# Interface mutations in a nanobody designed against a BlaI/MecI/CopY family regulator

The target was a BlaI/MecI/CopY family transcriptional regulator from Pseudomonadota.

Target sequence: MIKQKSVHLSVTQLDLMRVLWREGEADTKTVCNALKKTLAYTTVATLLKRLEKRGVIKSTQRDRKLFYKPLISEEEVLTSMVSSLIGTLFKGDSSALVSHLVREEEINKDDLEKITDLIKKGKQS

Starting nanobody, numbered sequentially along the chain: QVQLQESGGGLVQAGGSLRLSCAASGTTLRIRAMGWYRQAPGKERELVASIFIFGITNYADSVKGRFTISRDNAKNTVYLQMNSLKPEDTAVYYCAVADSFYALDEEEYDYWGQGTQVTVSS

Structure prediction before any mutation:
């Protein structure tokens, strides 16, 4: 069992990973098509090899094709990237991020009420 | 291939306004860090404004309160609204995009436009 490391992905790498999380596994052609061919096939192939080198995905060969599957979950990646964002842009203050999202109207009073209800439910267990 | 095209530069009287546009092709801008940089003759290129994921913005001290960066995701375009222009704002303005949610240094920007000239007459 490989221990999970903190993962920092570029936006392009995240797009590739979302295809793999959705598909479970995919070859290069499937990934390229899922990205609406915004990237050349050879570019997608190179990026997938780089992700494999980093230990984020693994390939298997079937019928002379390479298929890739993720080794890390979407939840683990999102947790890592949100933590990095808070650490870097908000000095580790998660309430500063939430305040920013409220101030910018990215979340509203209804969203805050839902969050409050979640906290209450957790205390009633 | 990613291409950035700036427009909206020109000659303007001090105290005037301009709006720069940066249209992107070959990438989507929605969650990527974007920045406007400028370079005056004989000076190093410097950050003017940046916009990151969730609309997080940053401004150089010299432009705070006068310039506003914004993004239109439907048009895949970033804007720089420049008000109360001064002769010191005269420069070539470049837009840049990073393949990341935020960027703290100029080196993190992967793609750059060719620049648009802004000249502010006294």
């Amino acid at each position: 069992m490989i221990k999970q490391k903190s993962v920092h992905l570029s936006v392009t790498q995240l797009d590739l990973m979302r295809v793999l999380w959705r598909e479970g596994e995919a070859d290069t052609k499937t990934v390229c098509n899922a990205l609406k061919k915004t990237l050349a096939y050879t570019t997608v192939a190179t990026l997938l090899k780089r992700l494999e080198k980093r230990g984020v995905i693994k390939s298997t060969q079937r019928d002379r094709k390479l298929f890739y599957k993720p080794l890390i979950s979407e939840e683990e990646v999102l947790t890592s990237m949100v933590s990095s964002l808070i650490g870097t842009l908000f000095k580790g203050d998660s309430s500063a991020l939430v305040s920013h999202l409220v101030r910018e109207e990215e979340i509203n009073k209804d969203d805050l009420e839902k969050i409050t209800d979640l906290i209450k439910k957790g205390k009633q267990s | 291939q990613v291409q950035l095209q700036e427009s909206g530069g020109g000659l303007v009287q001090a105290g005037g306004s301009l709006r720069l546009s940066c249209a992107a092709s070959g990438t989507t801008l929605r969650i990527r860090a974007m920045g406007w940089y400028r370079q005056a003759p004989g000076k190093e290129r410097e950050l003017v404004a940046s916009i990151f994921i969730f609309g997080i913005t940053n401004y150089a001290d010299s432009v705070k309160g006068r310039f506003t960066i914004s993004r239109d995701n439907a048009k895949n375009t970033v804007y720089l609204q420049m008000n109360s222009l001064k002769p010191e704002d005269t420069a070539v303005y470049y837009c840049a995009v990073a393949d990341s949610f935020y960027a703290l240094d100029e080196e993190e920007y992967d793609y750059w436009g060719q620049g648009t000239q802004v000249t502010v007459s006294s």

All structures and binding outcomes were predicted by computation, and none was measured.

## Trial 1: leucine in place of Arg32, tyrosine in place of Phe52

In silico, these binder mutations sharply lowered affinity relative to the starting design. Arg32 in CDR1 had rested against target Val11, and Phe52 in CDR2 against target Leu89. The variant could not be placed reliably, so its contacts offered no explanation, and it was discarded.

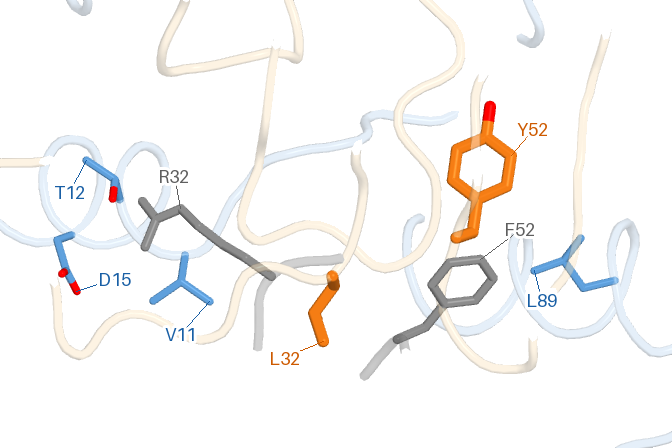
The Leu32 and Tyr52 mutations (old side chains gray, new orange) with target Val11, Thr12, Asp15 and Leu89 (blue). Dashes in these pictures mark polar contacts in a single prediction; the discussion ignores those that don't recur across predictions.

## Trial 2: glutamate in place of Arg32, asparagine in place of Tyr102

With this pair, the binder's predicted hold was far looser than at the start. Tyr102 in CDR3 had hydrogen-bonded to target Ser84 and covered target Leu85, Thr88 and Leu89. Asparagine may have been too small and polar for that patch, but no dependable structure emerged, and the charge reversal at position 32 could also have mattered.

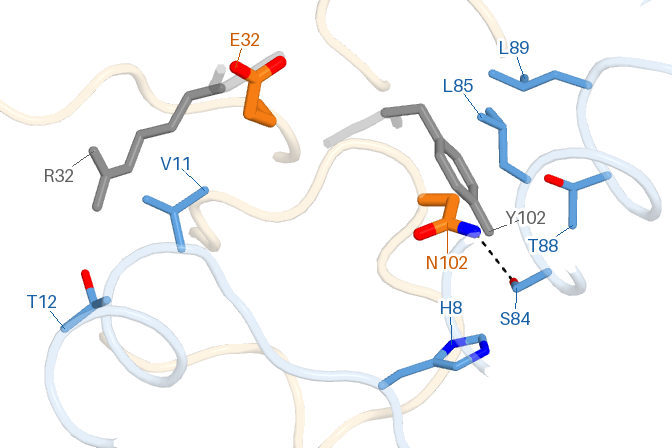
The Glu32 and Asn102 mutations with target Val11, Ser84, Leu85 and Leu89.

## Trial 3: arginine in place of Gly55, alanine in place of Ser100

In predicted binding, these mutations were an improvement over the starting design, and both were carried forward. Gly55 had only grazed target His100, whereas Arg55 lay against target Glu104 and formed a salt bridge with target Glu106. Ala100, like the serine, merely brushed target Val11. A positive charge beside acidic residues was the likelier source of the gain, although neither mutation was tested alone.

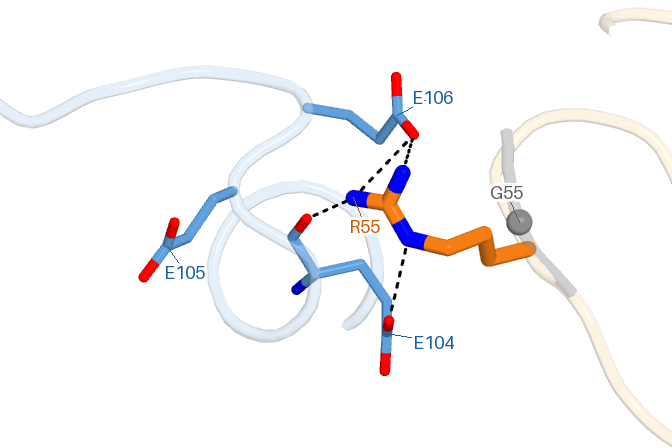
The Arg55 mutation with target Glu104, Glu105 and Glu106.

## Trial 4: tyrosine in place of Arg32, glutamine in place of Tyr102

This combination probably impaired binding, according to the model, and was dropped. Tyr32 still met target Val11. Gln102 kept contact with target Leu85 and Leu89 and a hydrogen bond to target Thr88, but lost the bond to target Ser84. Binder Ile31 and Phe54 also parted from target Val11 and Leu85, respectively, suggesting a wider loosening.

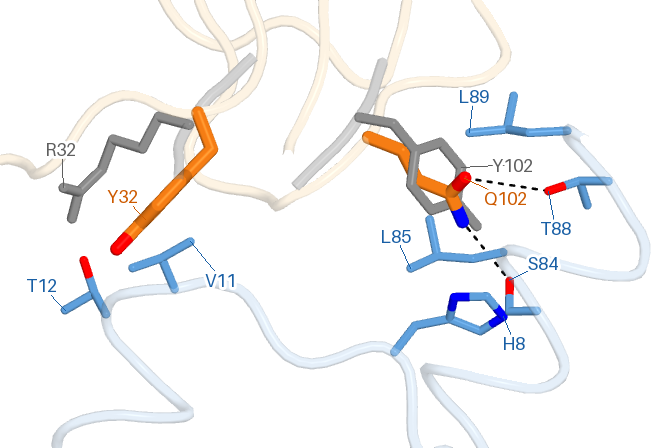
The Tyr32 and Gln102 mutations with target Val11, Ser84, Leu85 and Thr88.

## Trial 5: isoleucine in place of Asp99, threonine in place of Tyr102

Modeling suggested that the binder lost much of its affinity, and neither mutation was kept. Asp99 had hydrogen-bonded to target Ser10 and Thr12, which an isoleucine side chain cannot do, and threonine lacked the reach of Tyr102. Either could have contributed, but the variant's placement was uncertain.

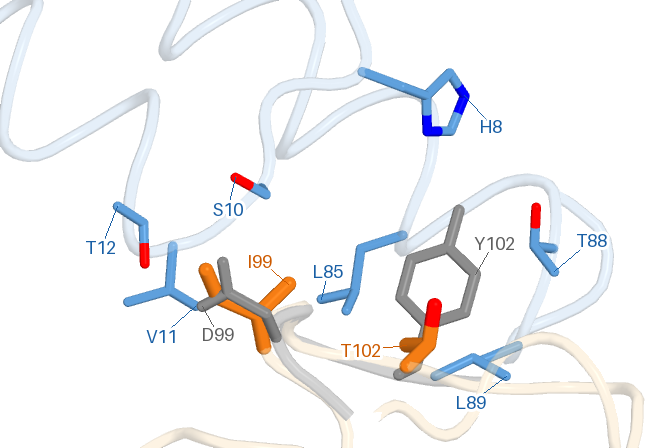
The Ile99 and Thr102 mutations, overlaid on the earlier pose, with target Ser10, Thr12, Leu85 and Thr88.

## Trial 6: glycine in place of Arg55, phenylalanine in place of Tyr102

These mutations were predicted to make the binder less potent than the best design so far. Restoring glycine removed the salt bridge to target Glu106. Phe102 preserved the ring's packing but had no hydroxyl for target Ser84 and Thr88. The cost plausibly came from one or both polar losses.

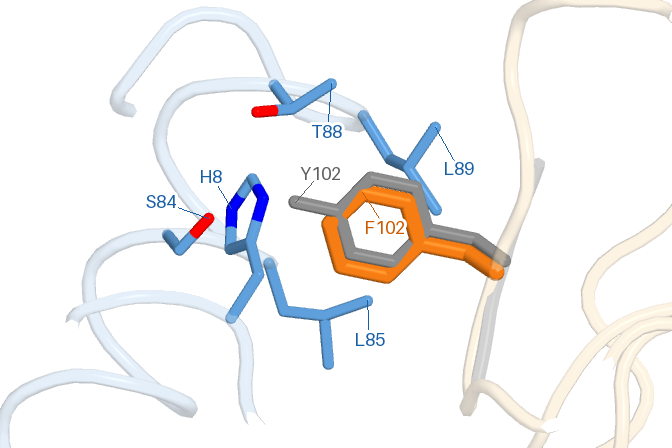
The Phe102 mutation with target Ser84, Leu85, Thr88 and Leu89.

## Trial 7: tyrosine in place of Phe54, aspartate in place of Arg55

In silico, affinity fell far below that of the best design so far. Phe54 had sat against target Leu85, Leu101 and Glu106, a partly nonpolar site that might accommodate a hydroxyl poorly. Asp55 may have been repelled by target Glu104 and Glu106. No trustworthy pose was available to check either idea.

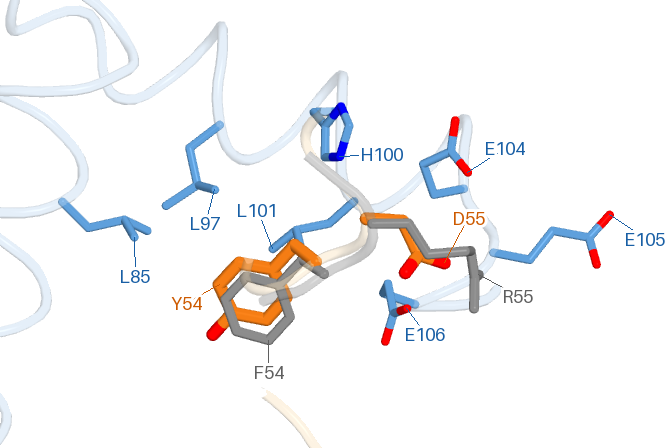
The Tyr54 and Asp55 mutations, overlaid on the earlier pose, with target Leu85, Leu101, Glu104 and Glu106.

## Trial 8: threonine in place of Met34, tryptophan in place of Tyr102

With these mutations, the modeled hold tightened greatly, and both joined Arg55 and Ala100 in the best design so far. Trp102 gave up tyrosine's hydrogen bonds and lay across target Ser84, Leu85 and Leu89. Binder Phe101 gained contact with target Leu14, and binder Leu104 with target Leu89, while Asp99 lost its packing against target Ser10.

The broad indole ring probably suited this leucine-rich helical surface. Position 34 made no lasting target contact before or after, but an indirect contribution could not be excluded.

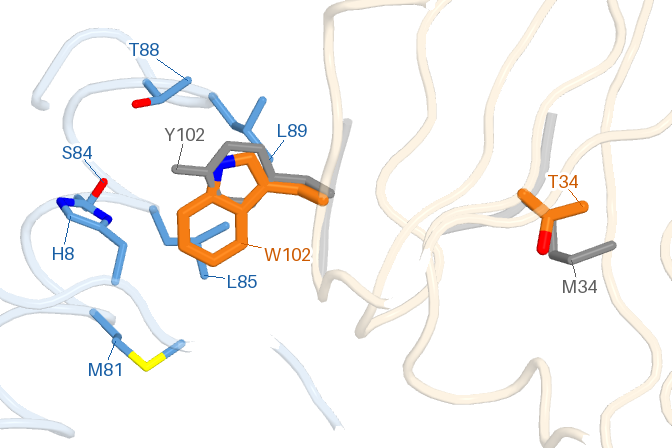
The Thr34 and Trp102 mutations with target Met81, Ser84, Leu85 and Leu89.

## Trial 9: tyrosine in place of both Arg32 and Arg55

In computed binding, this was a step backward from the best design so far. Tyr55 still touched target Glu104 but could not replace the salt bridge, a likely cost. As in trial 4, Tyr32 stayed on target Val11 while binder Ile31 left it and binder Phe54 left target Leu85.

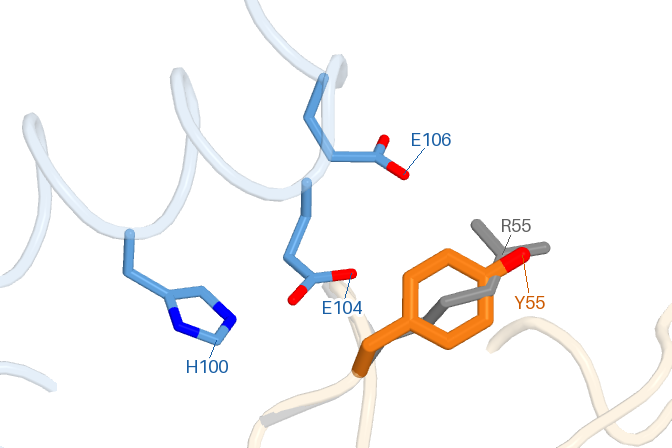
The Tyr55 mutation with target His100, Glu104 and Glu106.

## Trial 10: aspartate in place of Ala100, serine in place of Phe101

The pair was predicted to impair binding and was set aside. Phe101 had nestled among target Val11, Leu14 and Met81, whereas serine scarcely reached the valine. New packing by Asp99 and Asp100 against target Ser10 apparently did not compensate for vacating that hydrophobic site.

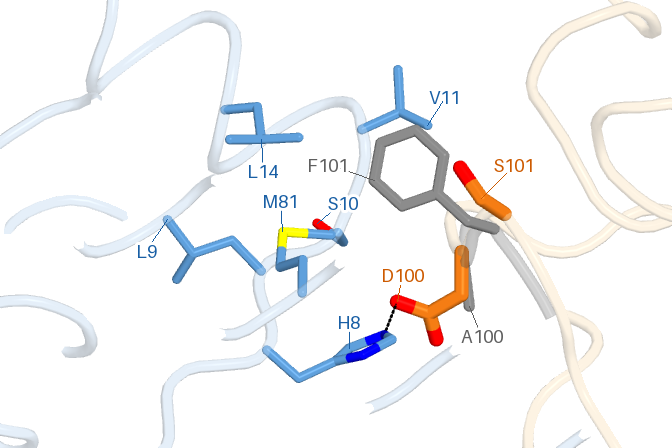
The Asp100 and Ser101 mutations with target Ser10, Val11, Leu14 and Met81.

## Trial 11: isoleucine in place of Arg32, serine in place of Phe52

Modeling suggested a large loss of affinity, and the best design so far stood. As in trial 1, changing both residues left no reliable pose. Their original packing against target Val11 and Leu89 may have mattered, but the two effects could not be separated.

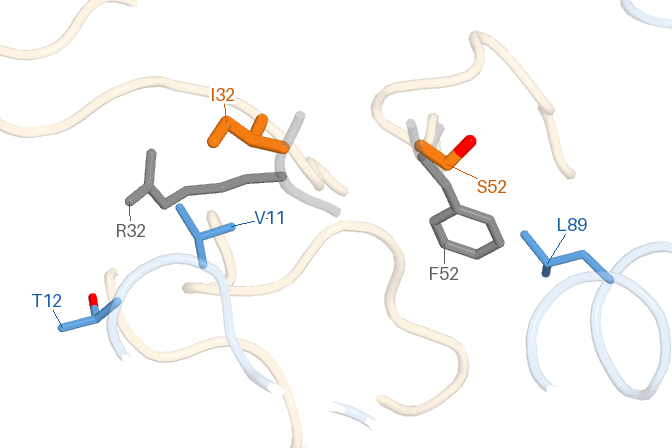
The Ile32 and Ser52 mutations with target Val11, Thr12 and Leu89.

## Trial 12: tyrosine in place of Arg32, leucine in place of Ile56

This variant was expected to bind less potently than the best design so far. Ile56 had spanned target Leu85, Leu89, Phe90 and His100, and leucine reached only the last two, suggesting that side-chain branching mattered. The Ile31 and Phe54 contact losses that had accompanied Tyr32 also recurred.

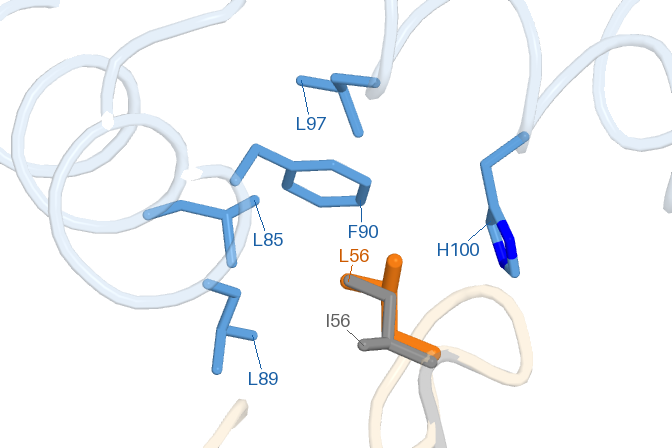
The Leu56 mutation with target Leu85, Leu89, Phe90 and His100.

## Trial 13: asparagine in place of Asp99, phenylalanine in place of Trp102

In silico, these mutations lowered affinity steeply, and neither was retained. Asn99 kept hydrogen bonds to target Val11 and Thr12 but lost those to target Ser10 and the Thr12 backbone. Phe102 touched all of tryptophan's partners, plus target Thr88. The thinner hydrogen-bond network, the smaller ring or both could have been responsible.

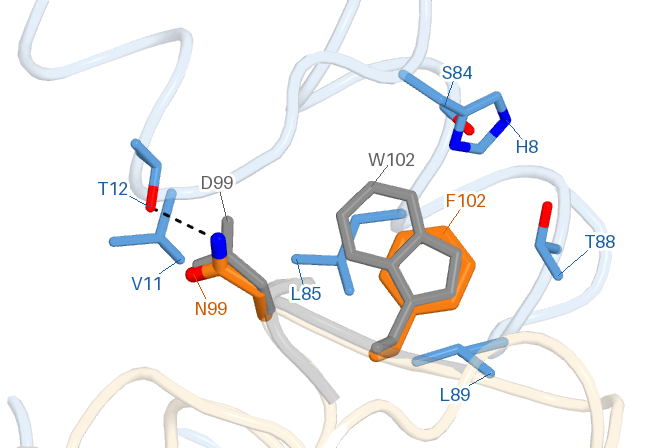
The Asn99 and Phe102 mutations with target Val11, Thr12, Leu85 and Leu89.

## Trial 14: arginine in place of Phe54, tyrosine in place of Ile56

By prediction, this pair severely impaired binding, and it was discarded. The original residues had together covered target Leu85, Leu89, Phe90 and Leu101. A charge and a bulkier ring may have fitted that nonpolar surface poorly, although the variant's position remained unresolved.

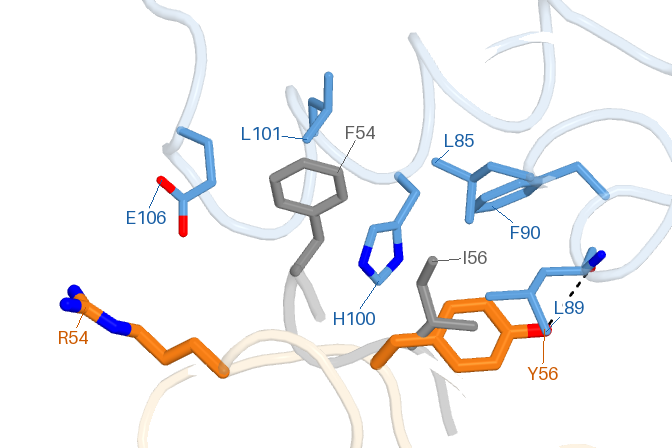
The Arg54 and Tyr56 mutations with target Leu85, Leu89, Phe90 and Leu101.

## Trial 15: tyrosine in place of Phe54, glutamate in place of Asp99

Modeling suggested far lower affinity than in the best design so far. Tyr54 lost contact with target Leu85, and Glu99 lost the same hydrogen bonds as Asn99, hinting that length mattered there even with the charge preserved. A new hydrogen bond from Trp102 to target Thr88 evidently did not offset these losses.

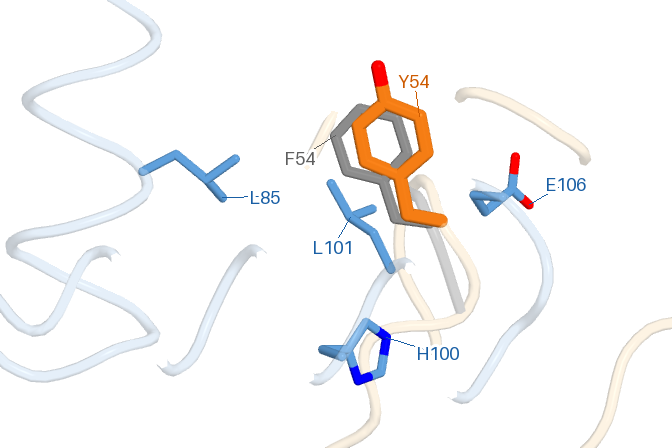
The Tyr54 mutation with target Leu85, His100, Leu101 and Glu106.

## Trial 16: histidine in place of Phe52, tyrosine in place of Trp102

With this pair, the predicted hold loosened greatly, and both were dropped. Unlike Phe52, His52 made no persistent contact with target Leu89, and binder Leu104 also left that residue. Tyr102 regained its hydrogen bond to target Ser84, which seemed to count for less than the lost nonpolar coverage.

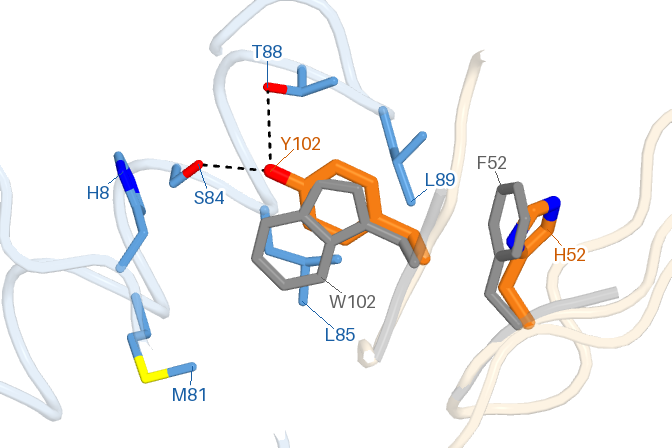
The His52 and Tyr102 mutations with target Ser84, Leu85, Thr88 and Leu89.

## Trial 17: leucine in place of Phe54, isoleucine in place of Leu104

In predicted binding, this was a step back from the best design so far. Leu54 kept the backbone hydrogen bond to target His100 and contact with target Leu101, but no longer reached target Leu85 or Glu106. Binder Ile104 met target Thr88 instead of Leu89, and Arg55 came away from target Glu104. Hydrophobicity without the same shape appeared insufficient.

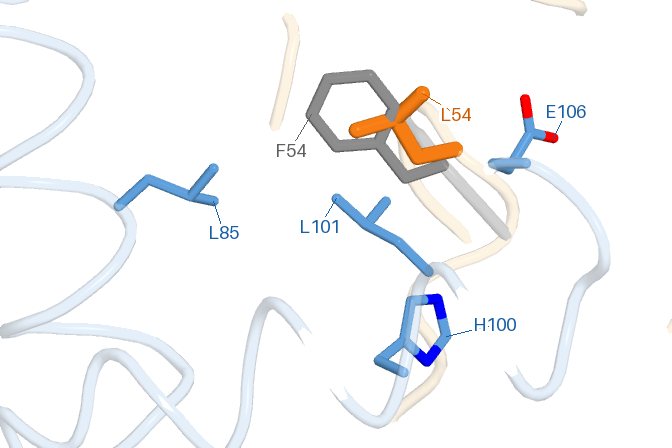
The Leu54 mutation with target Leu85, His100, Leu101 and Glu106.

## Final design and what the predictions favored

The best design overall came from trial 8 and carried Thr34, Arg55, Ala100 and Trp102. It was predicted to bind far better than the start, with a confidently modeled interface.

Final sequence: QVQLQESGGGLVQAGGSLRLSCAASGTTLRIRATGWYRQAPGKERELVASIFIFRITNYADSVKGRFTISRDNAKNTVYLQMNSLKPEDTAVYYCAVADAFWALDEEEYDYWGQGTQVTVSS

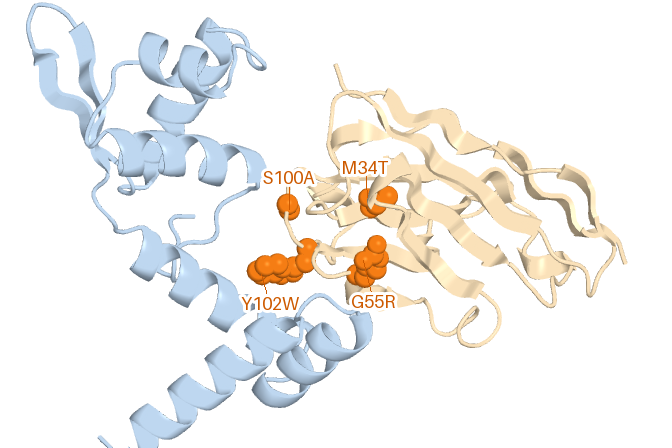
The final complex, with the target pale blue, the binder pale orange and the mutated side chains as orange spheres.

The predictions favored broad hydrophobic coverage of target Leu85, Leu89 and their neighbors. The binder supplied it with a large aromatic at position 102, preferably tryptophan, together with Phe52, Phe54, Ile56 and Leu104. Binder Phe101 provided a ring for the second nonpolar site, at target Val11, Leu14 and Met81, with binder Ile31 and Arg32 also against the valine. The favored polar anchors were a short acidic side chain, Asp99, for target Ser10 and Thr12, and a long positive one, Arg55, for target Glu104 and Glu106.

The predictions argued against shrinking the aromatic residues or making them more polar, removing the positive charge at position 55, replacing Arg32, and making even conservative changes at Asp99, Ile56 or Leu104. Because every trial paired two mutations, these preferences for individual positions remained inferences.